# Questions at a Crowded Arginine Surface

## The target and its site

The target is an anti-sigma factor antagonist from Paracoccaceae, and the sequence used here may be one domain of a longer protein. Proteins of this family bind an anti-sigma factor and so help free a sigma factor to switch on genes.

Target sequence: MNVREQERGNVLVLSIDEKRLDAHKAPRLREEIISRIDQGRHLIVIDLAATEFMDSSGLGALVSCLKRLGPQGGIAVASIGSSVSRLFSLTRMNRVFSLHDSVDEAVAQLES

The binder is a small helical protein of 93 residues.

Starting binder sequence: MEERREEELSMLLRLRDLAERRLSPEEYRRGALEIVDDMIALGFSLEQIADILEVLADVFSFDGRYSEESVRVFYEIADQLRDAIRRLRRRRS

The predicted pose of the binder on its target:
């Protein structure tokens, strides 16, 4: 799994280079994000611009990361396509993660 | 593949709609088990079903708008499914 990092002030942007985030990829997705949380990163943007598909396994990976992070930080998700957006809407993930059209918007939100 | 995707989304919607209703614990349990039975009939594995229930329960617990009873019922059923999976795997080893 290719993950690109970018630091934007106190916000860490993780760009996930995977077309599908399903049961095959979900364990690695969780590992990549949790390792940064365990290193002390509290404000994270997950950039899903490359992702065309996600199922409940991928969603579970993101929720696991939020559970690990706890109330002290925040995870924002950016650049989701229509298929991922449907999953997030149906599961009420918009009430758990802030969802943004772009990384720039997500970073701005987490810094506020 | 797309058929399984739409089936998953349909089942997620049914579980969410159930959890948004104001029901007794027994009504939540009955409704959730009916949906689990439908998922089994559609070919979802017990592991997939437990994962779905757990992720929804997790999301609902973060969102304080859902009853503790619905969240508890979803976790309980997921745990029962995982227990059943473990028992089946031990018998095969």

Everything here is computed, not measured: each complex is a predicted structure, and each ranking rests on how favorable its interface looks to the model.

Where does the binder sit? It faces a surface made mostly of target helices. Part of that surface is greasy, with L59, V63, L66, L90, M93 and V96. Around these stand positive side chains: K67, R86, R92 and R95. At one end lie F53, D55 and S56, where the surface is more mixed. The starting binder meets all this with its helix 1 and helix 3, plus a short loop after helix 3. As each round comes up, consider what the side chain faces and what its replacement can still do there.

## Helix 1 along F53, S56 and L90

What happens with R5->S/D63->E, one mutation near the start of helix 1 and one at the end of helix 3?

Prediction: the pair ranks worse, and the best design so far stays as it was. R5 lies against the target's F53 and hydrogen-bonds to S83 and to the backbone of M54 and S83. S5 keeps only the F53 contact. E63 holds the same salt bridge to the target's R95 as D63 did. The loss probably lies mostly at position 5, where serine is too short to replace arginine's bonds, though the two mutations are not separated.

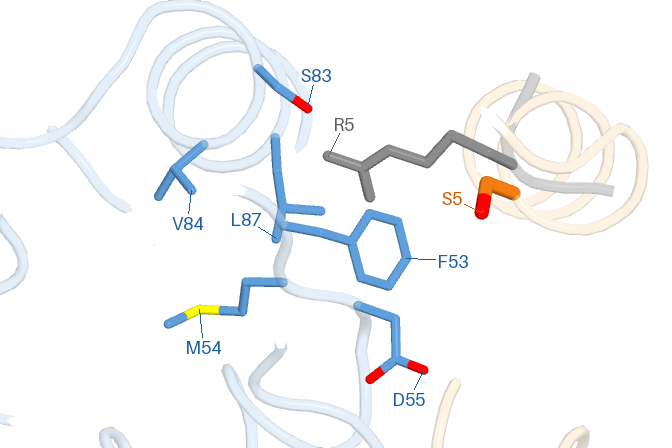
Close-up of R5->S with the target's F53, M54, D55, S83, V84 and L87; the old side chain is gray, the new one orange and the target's residues blue. Only one of the repeated predictions is pictured each time, with dashes for its possible hydrogen bonds; the text goes by what most predictions agree on, which may be fewer bonds.

Next, E8->L/I52->F: an acid on helix 1 becomes greasy, and a greasy residue on helix 3 becomes aromatic. Does the complex gain?

Prediction: it ranks far worse, so the mutations are not kept. E8 hydrogen-bonds to the side chain and backbone of the target's S56, despite sitting near the like-charged D55, while I52 makes only slight contact with S56. The new complex is predicted too uncertainly for its contacts to be read. Leucine cannot form E8's side-chain hydrogen bonds, which may be part of the cost.

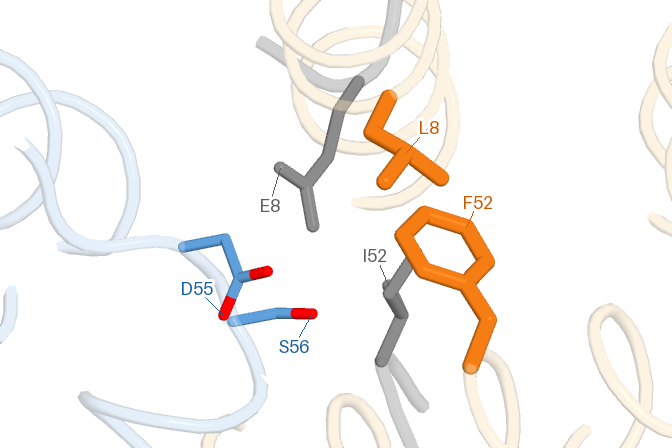
Close-up of E8->L and I52->F with the target's D55 and S56.

Now a single mutation, L13->A, in the middle of helix 1. What does a smaller side chain do here?

Prediction: the design ranks better and becomes the best design so far. L13 rests against the target's L90, and A13 still does. Since the listed contact is unchanged, the contacts alone do not explain the gain; perhaps the smaller side chain simply fits with less crowding.

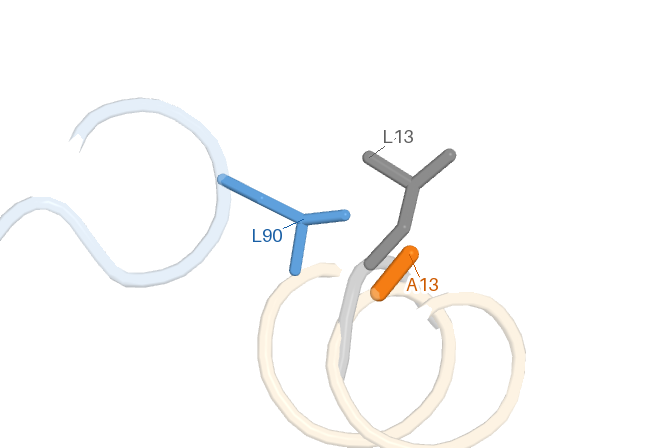
Close-up of L13->A with the target's L90.

Position 5 returns in R5->E/V59->A, which reverses a charge on helix 1 and trims a greasy side chain on helix 3. Better or worse?

Prediction: the pair is expected to stabilize the complex, and it is carried forward. E5 keeps the contact with the target's F53 and the bond to S83, but loses the backbone bonds. A59 keeps M93 and gives up R92. Elsewhere, A13 loses L90, while D51 gains a hydrogen bond to S57. The contacts mostly shrink, so they do not account for the gain. One possible inference is that a negative charge suits a target surface rich in arginine, but the round does not say which mutation helps.

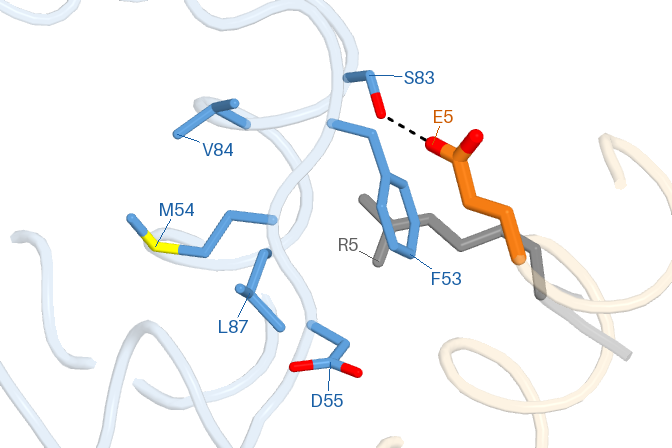
Close-up of R5->E with the target's F53, M54, D55, S83, V84 and L87.

## Helix 3 beside S56 and S57, with helix 1 opposite

What if D51 on helix 3 turns aromatic while D63 is lengthened: D51->F/D63->E?

Prediction: this ranks far worse, and the best design so far is unchanged. D51 hydrogen-bonds to the target's S57 and lies against it; F51 only lies against it. E63 keeps the salt bridge to R95, and E5 picks up one with R20 while losing its bond to S83. A bulky, greasy ring beside a small polar serine is a plausible source of the loss.

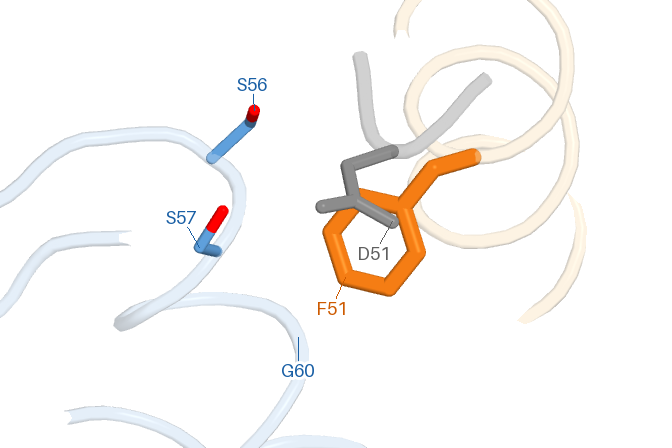
Close-up of D51->F with the target's S56, S57 and G60.

I52->F comes back in new company, as I52->F/R65->T, the second mutation being in the loop after helix 3. Does the outcome depend on the partner?

Prediction: the pair is predicted to destabilize the complex by a large margin, and it is dropped. Both I52 and F52 rest against the target's S56. T65 removes a positive charge from beside the target's R95, yet this brings no visible benefit. The contacts do not explain so large a drop, though phenylalanine's extra bulk at 52 may be hard to house.

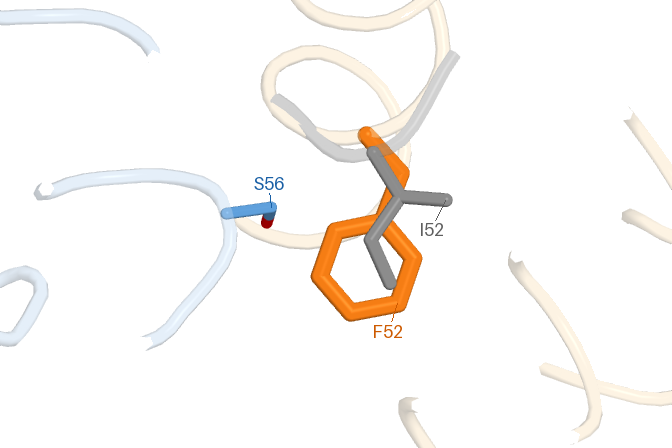
Close-up of I52->F with the target's S56.

Two helix 1 residues change together in E5->Q/E8->P. Can this stretch lose both of its acids?

Prediction: far worse, and the best design so far stays in place. Q5 still touches the target's F53 but loses the bond to S83. P8 holds no lasting contact, so the bonds from E8 to S56 disappear. Proline has neither the charge nor the polar side chain of glutamate, which probably matters at position 8.

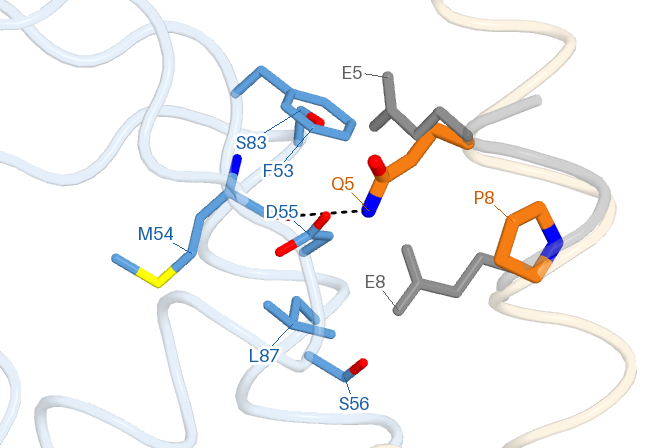
Close-up of E5->Q and E8->P with the target's F53, M54, D55, S56, S83 and L87.

And the neighbouring acid? The round is E6->P/D51->E, with one mutation on each of the two main helices.

Prediction: the design ranks far worse and is not carried forward. E6 forms a salt bridge with the target's R86, and P6 makes no lasting contact. E51 does just what D51 did, bonding to S57 and resting against it. The contacts therefore point to position 6, where an uncharged side chain cannot pair with arginine.

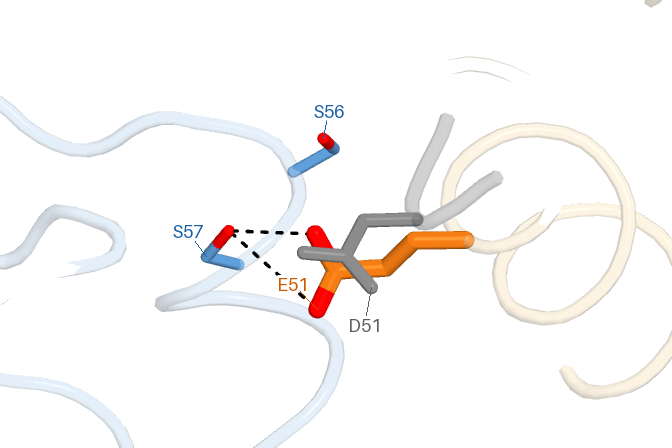
Close-up of D51->E with the target's S56 and S57.

## The greasy patch and its charged rim

F62->Y/Y75->F adds a hydroxyl on helix 3 and removes one on helix 4. Does the patch notice?

Prediction: the design ranks about the same, so the best design so far remains. Y62 keeps F62's contact with the target's V96. Y75 makes only a slight contact with K67, and F75 makes none that lasts. Tyrosine and phenylalanine are both aromatic and close in size, which fits the lack of change.

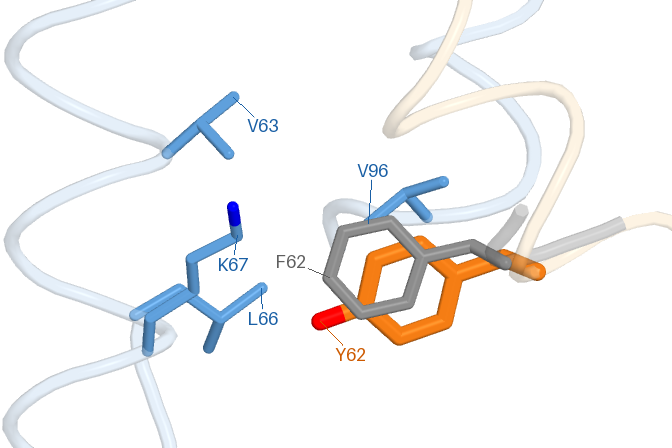
Close-up of F62->Y with the target's V63, L66, K67 and V96.

Around the target's R92, what does R16->K/Y66->H do, with one mutation on helix 1 and one in the loop?

Prediction: again there is no real difference, and the mutations are not kept. R16 hydrogen-bonds to the backbone of the target's L90 and lies against L90 and R92; K16 merely stays near R92. Y66's bond to R92 fades to a slight touch from H66. Meanwhile D63 gains a salt bridge with R92, and an attraction between opposite charges may offset what is lost.

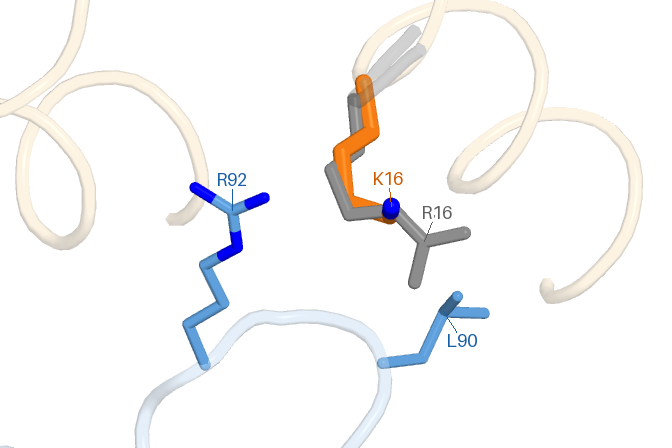
Close-up of R16->K with the target's L90 and R92.

What if the small residue at 59 grows again, in a new shape: A59->I on helix 3, together with I85->V on helix 4?

Prediction: A59->I/I85->V ranks better and becomes the best design so far. A59 reaches only the target's M93, whereas I59 covers V63, T91 and M93. Position 85 touches nothing on the target before or after. E5 now forms a salt bridge with R20, though its bond to S83 and D51's bond to S57 are lost. The likely reason is that a larger greasy side chain covers more of a greasy patch, though I85->V is not tested apart.

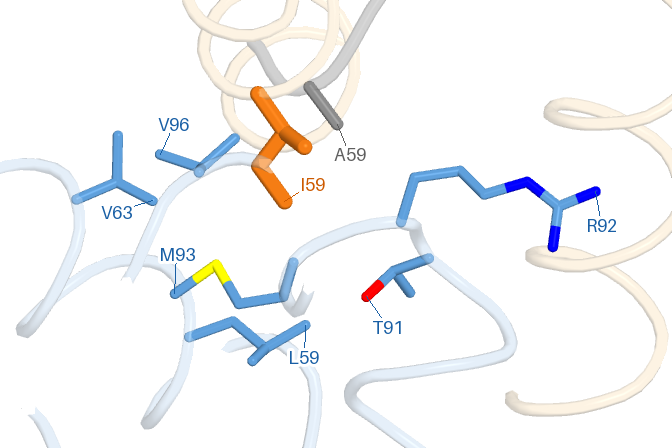
Close-up of A59->I with the target's L59, V63, T91, R92, M93 and V96.

D58->E/F62->V lengthens an acid and shrinks an aromatic residue, both on helix 3. Can the patch absorb that?

Prediction: no; it ranks far worse and is set aside. D58 forms a salt bridge with the target's K67 and rests against K67 and V63, but E58 keeps only V63. F62 covers V63, L66, K67 and V96, while V62 keeps only V96. Valine is smaller than phenylalanine and leaves more of the patch uncovered, a likely part of the loss.

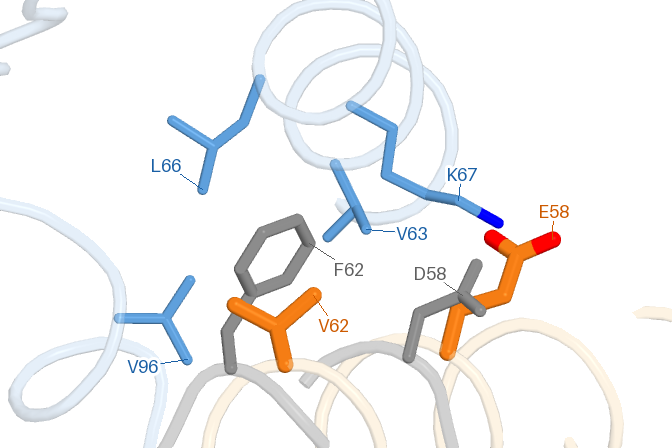
Close-up of F62->V and D58->E with the target's V63, L66, K67 and V96.

Take D58->E again, now beside a helix 4 mutation: D58->E/A78->G. Is the longer acid acceptable when F62 stays?

Prediction: the pair ranks worse, a plain loss, and the best design so far holds. This time E58 keeps every contact of D58, including the salt bridge to the target's K67. Position 78 touches the target in neither design. The contacts leave the loss unexplained, and either mutation could be responsible.

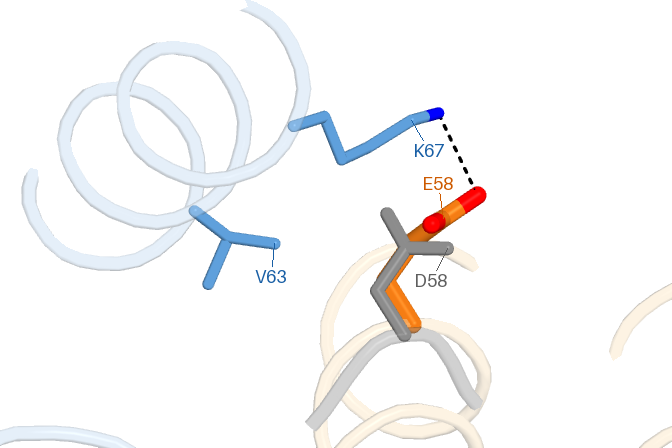
Close-up of D58->E with the target's V63 and K67.

Can charge replace grease at 55, and can the charge at 63 be reversed? The round is V55->D/D63->K, all on helix 3.

Prediction: the design ranks far worse and goes no further. V55 rests against the target's L59. D55 instead bonds to S56 and S57, while E8 loses its own bonds to S56 and L12 loses T91. K63 gives up the salt bridge to R95 and makes no lasting contact. Lysine and arginine carry like charges, so repulsion at 63 is a reasonable suspect, but the two mutations are not separated.

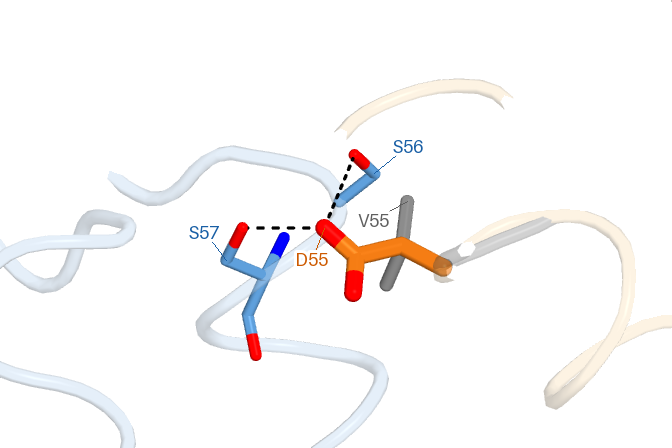
Close-up of V55->D, with the old binder laid onto the new pose, and the target's S56 and S57.

M1->P/E54->R changes the binder's first residue and a helix 3 position. Do these places matter?

Prediction: the ranking hardly moves, and the best design so far stays. Neither position has a lasting contact with the target before or after. That fits the outcome: even a reversed charge at 54 appears to matter little where nothing on the target is in reach.

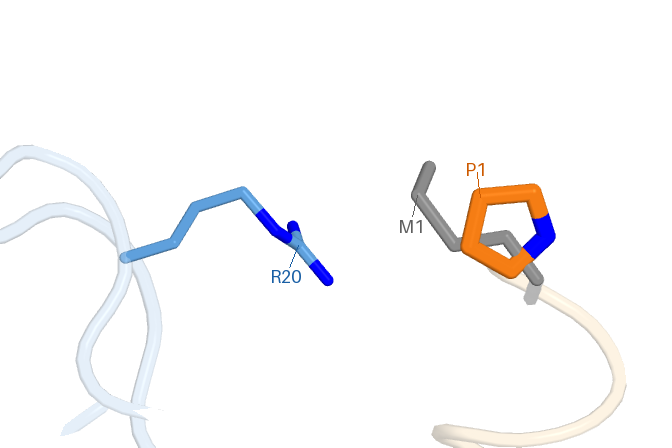
Close-up of M1->P with the target's R20.

F62->V and D63->K, each seen before with another partner, now meet as F62->V/D63->K. What do they do side by side?

Prediction: they are predicted to destabilize the complex strongly, and neither is kept. V62 holds only the target's V96, losing V63, L66 and K67. K63 still lies against R95 but without the salt bridge, and I59 loses T91. Less greasy cover and a like charge facing R95 would both be expected to cost something, in shares this round cannot settle.

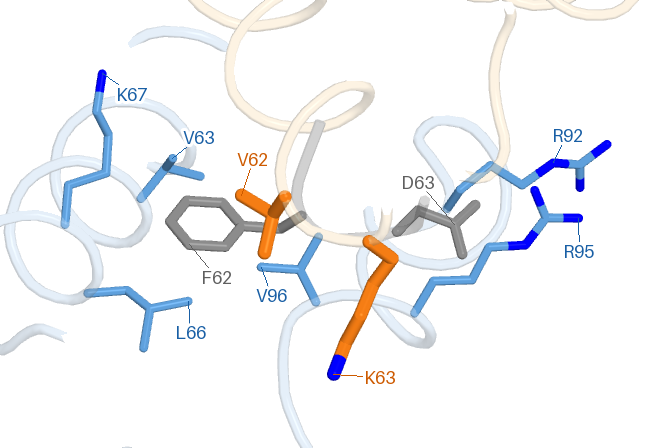
Close-up of F62->V and D63->K with the target's V63, L66, K67, R92, R95 and V96.

## The R92 corner and its neighbours

S24->G/Y66->F changes two loop residues. What does position 66 do without its hydroxyl?

Prediction: the design ranks better and becomes the best design so far. Y66 only grazes the target's R92 and R95, while F66 rests firmly against R92. Position 24 touches nothing on the target in either form. An aromatic ring lying against arginine's long side chain is a plausible source of the gain, though S24->G comes with it.

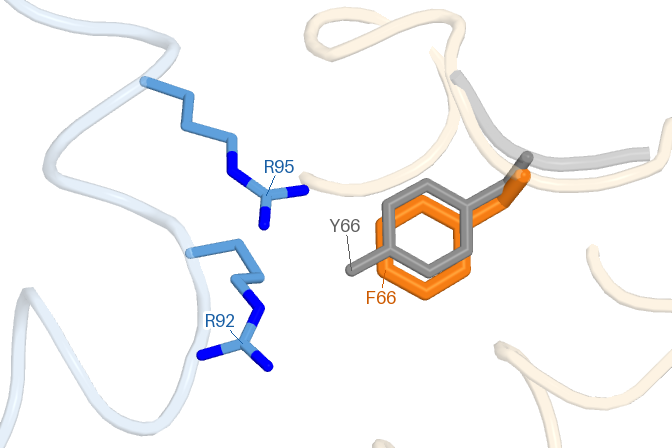
Close-up of Y66->F with the target's R92 and R95.

E8->H/V55->Q puts polar, uncharged-to-weakly-charged side chains at two contact positions. Can hydrogen bonding make up for what they replace?

Prediction: it ranks far worse, and the best design so far is kept. H8 touches the target's D55 but loses E8's bonds to S56. Q55 gains bonds to S56 and S57 in exchange for V55's contacts with L59 and G60. Around them, L12 and L56 both lose T91. Trading a greasy contact for polar ones at 55 may be a poor exchange, but the change at 8 is mixed in.

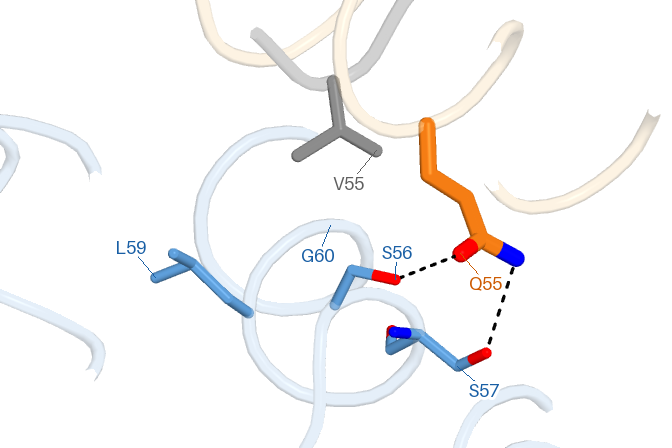
Close-up of V55->Q with the target's S56, S57, L59 and G60.

R16->Y stands alone on helix 1. Does an aromatic ring suit the place beside R92?

Prediction: the design ranks far worse, and the mutation is not carried forward. R16 bonds to the backbone of the target's L90 and lies against R92. Y16 bonds to the backbone of T91 instead and rests against T91 and R92. Yet L12 and L56 lose T91, and V55 loses L59. The rigid ring probably displaces greasy neighbours that matter more than its own new contacts.

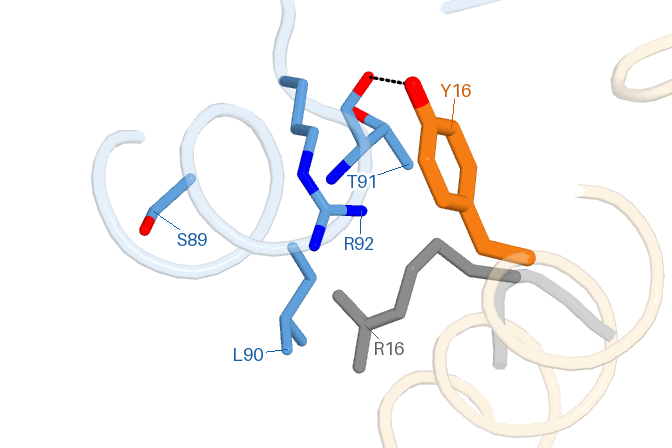
Close-up of R16->Y with the target's S89, L90, T91 and R92.

## The whole complex

With every round told, the overall best is the design from S24->G/Y66->F. Relative to the start it carries R5->E, L13->A, S24->G, V59->I, Y66->F and I85->V. It ranks far better than the starting design, and its interface is predicted with confidence. Whether it binds in reality is unknown.

Final binder sequence: MEEREEEELSMLARLRDLAERRLGPEEYRRGALEIVDDMIALGFSLEQIADILEVLADIFSFDGRFSEESVRVFYEIADQLRDAVRRLRRRRS

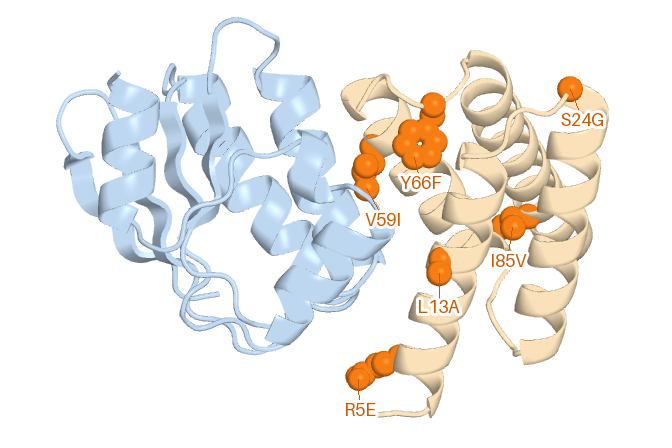
The whole final complex, with the target pale blue, the binder pale orange and the side chains that differ from the start shown as orange spheres.

## What this target wants from a binder

What do the predictions favor? First, acids facing the target's positive rim. E6 pairs with R86, E20 with R92, D58 with K67 and D63 with R95. Lysine at 63 ranks far worse in both rounds that include it, always with a partner. Glutamate at 58 and 63 can keep the salt bridge, but no round shows it to be an improvement. At position 5, glutamate appears in a winning pair and later reaches R20, while serine and glutamine appear only in losing ones.

Second, greasy cover on helix 3. V55, I59 and F62 lie against the patch around L59, V63, M93 and V96. Isoleucine at 59 looks favorable, and position 62 seems to want a large aromatic side chain: tyrosine is tolerated, while valine accompanies large losses. Polar replacements at 55 also accompany large losses, even when they gain hydrogen bonds.

Third, a polar acid at position 8. Leucine, proline and histidine there all rank far worse, each with another mutation, and none is seen to keep the bonds to S56.

Fourth, care over size. Alanine at 13 is favored by a round of its own, and tyrosine at 16 is disfavored by another; lysine at 16 appears tolerable. Phenylalanine at 52 is best avoided, having ranked far worse with two different partners. At 66, phenylalanine against R92 looks promising.

The broad advice is to match acids to the arginines and lysine, keep the center greasy, and judge each new contact by what its neighbours lose.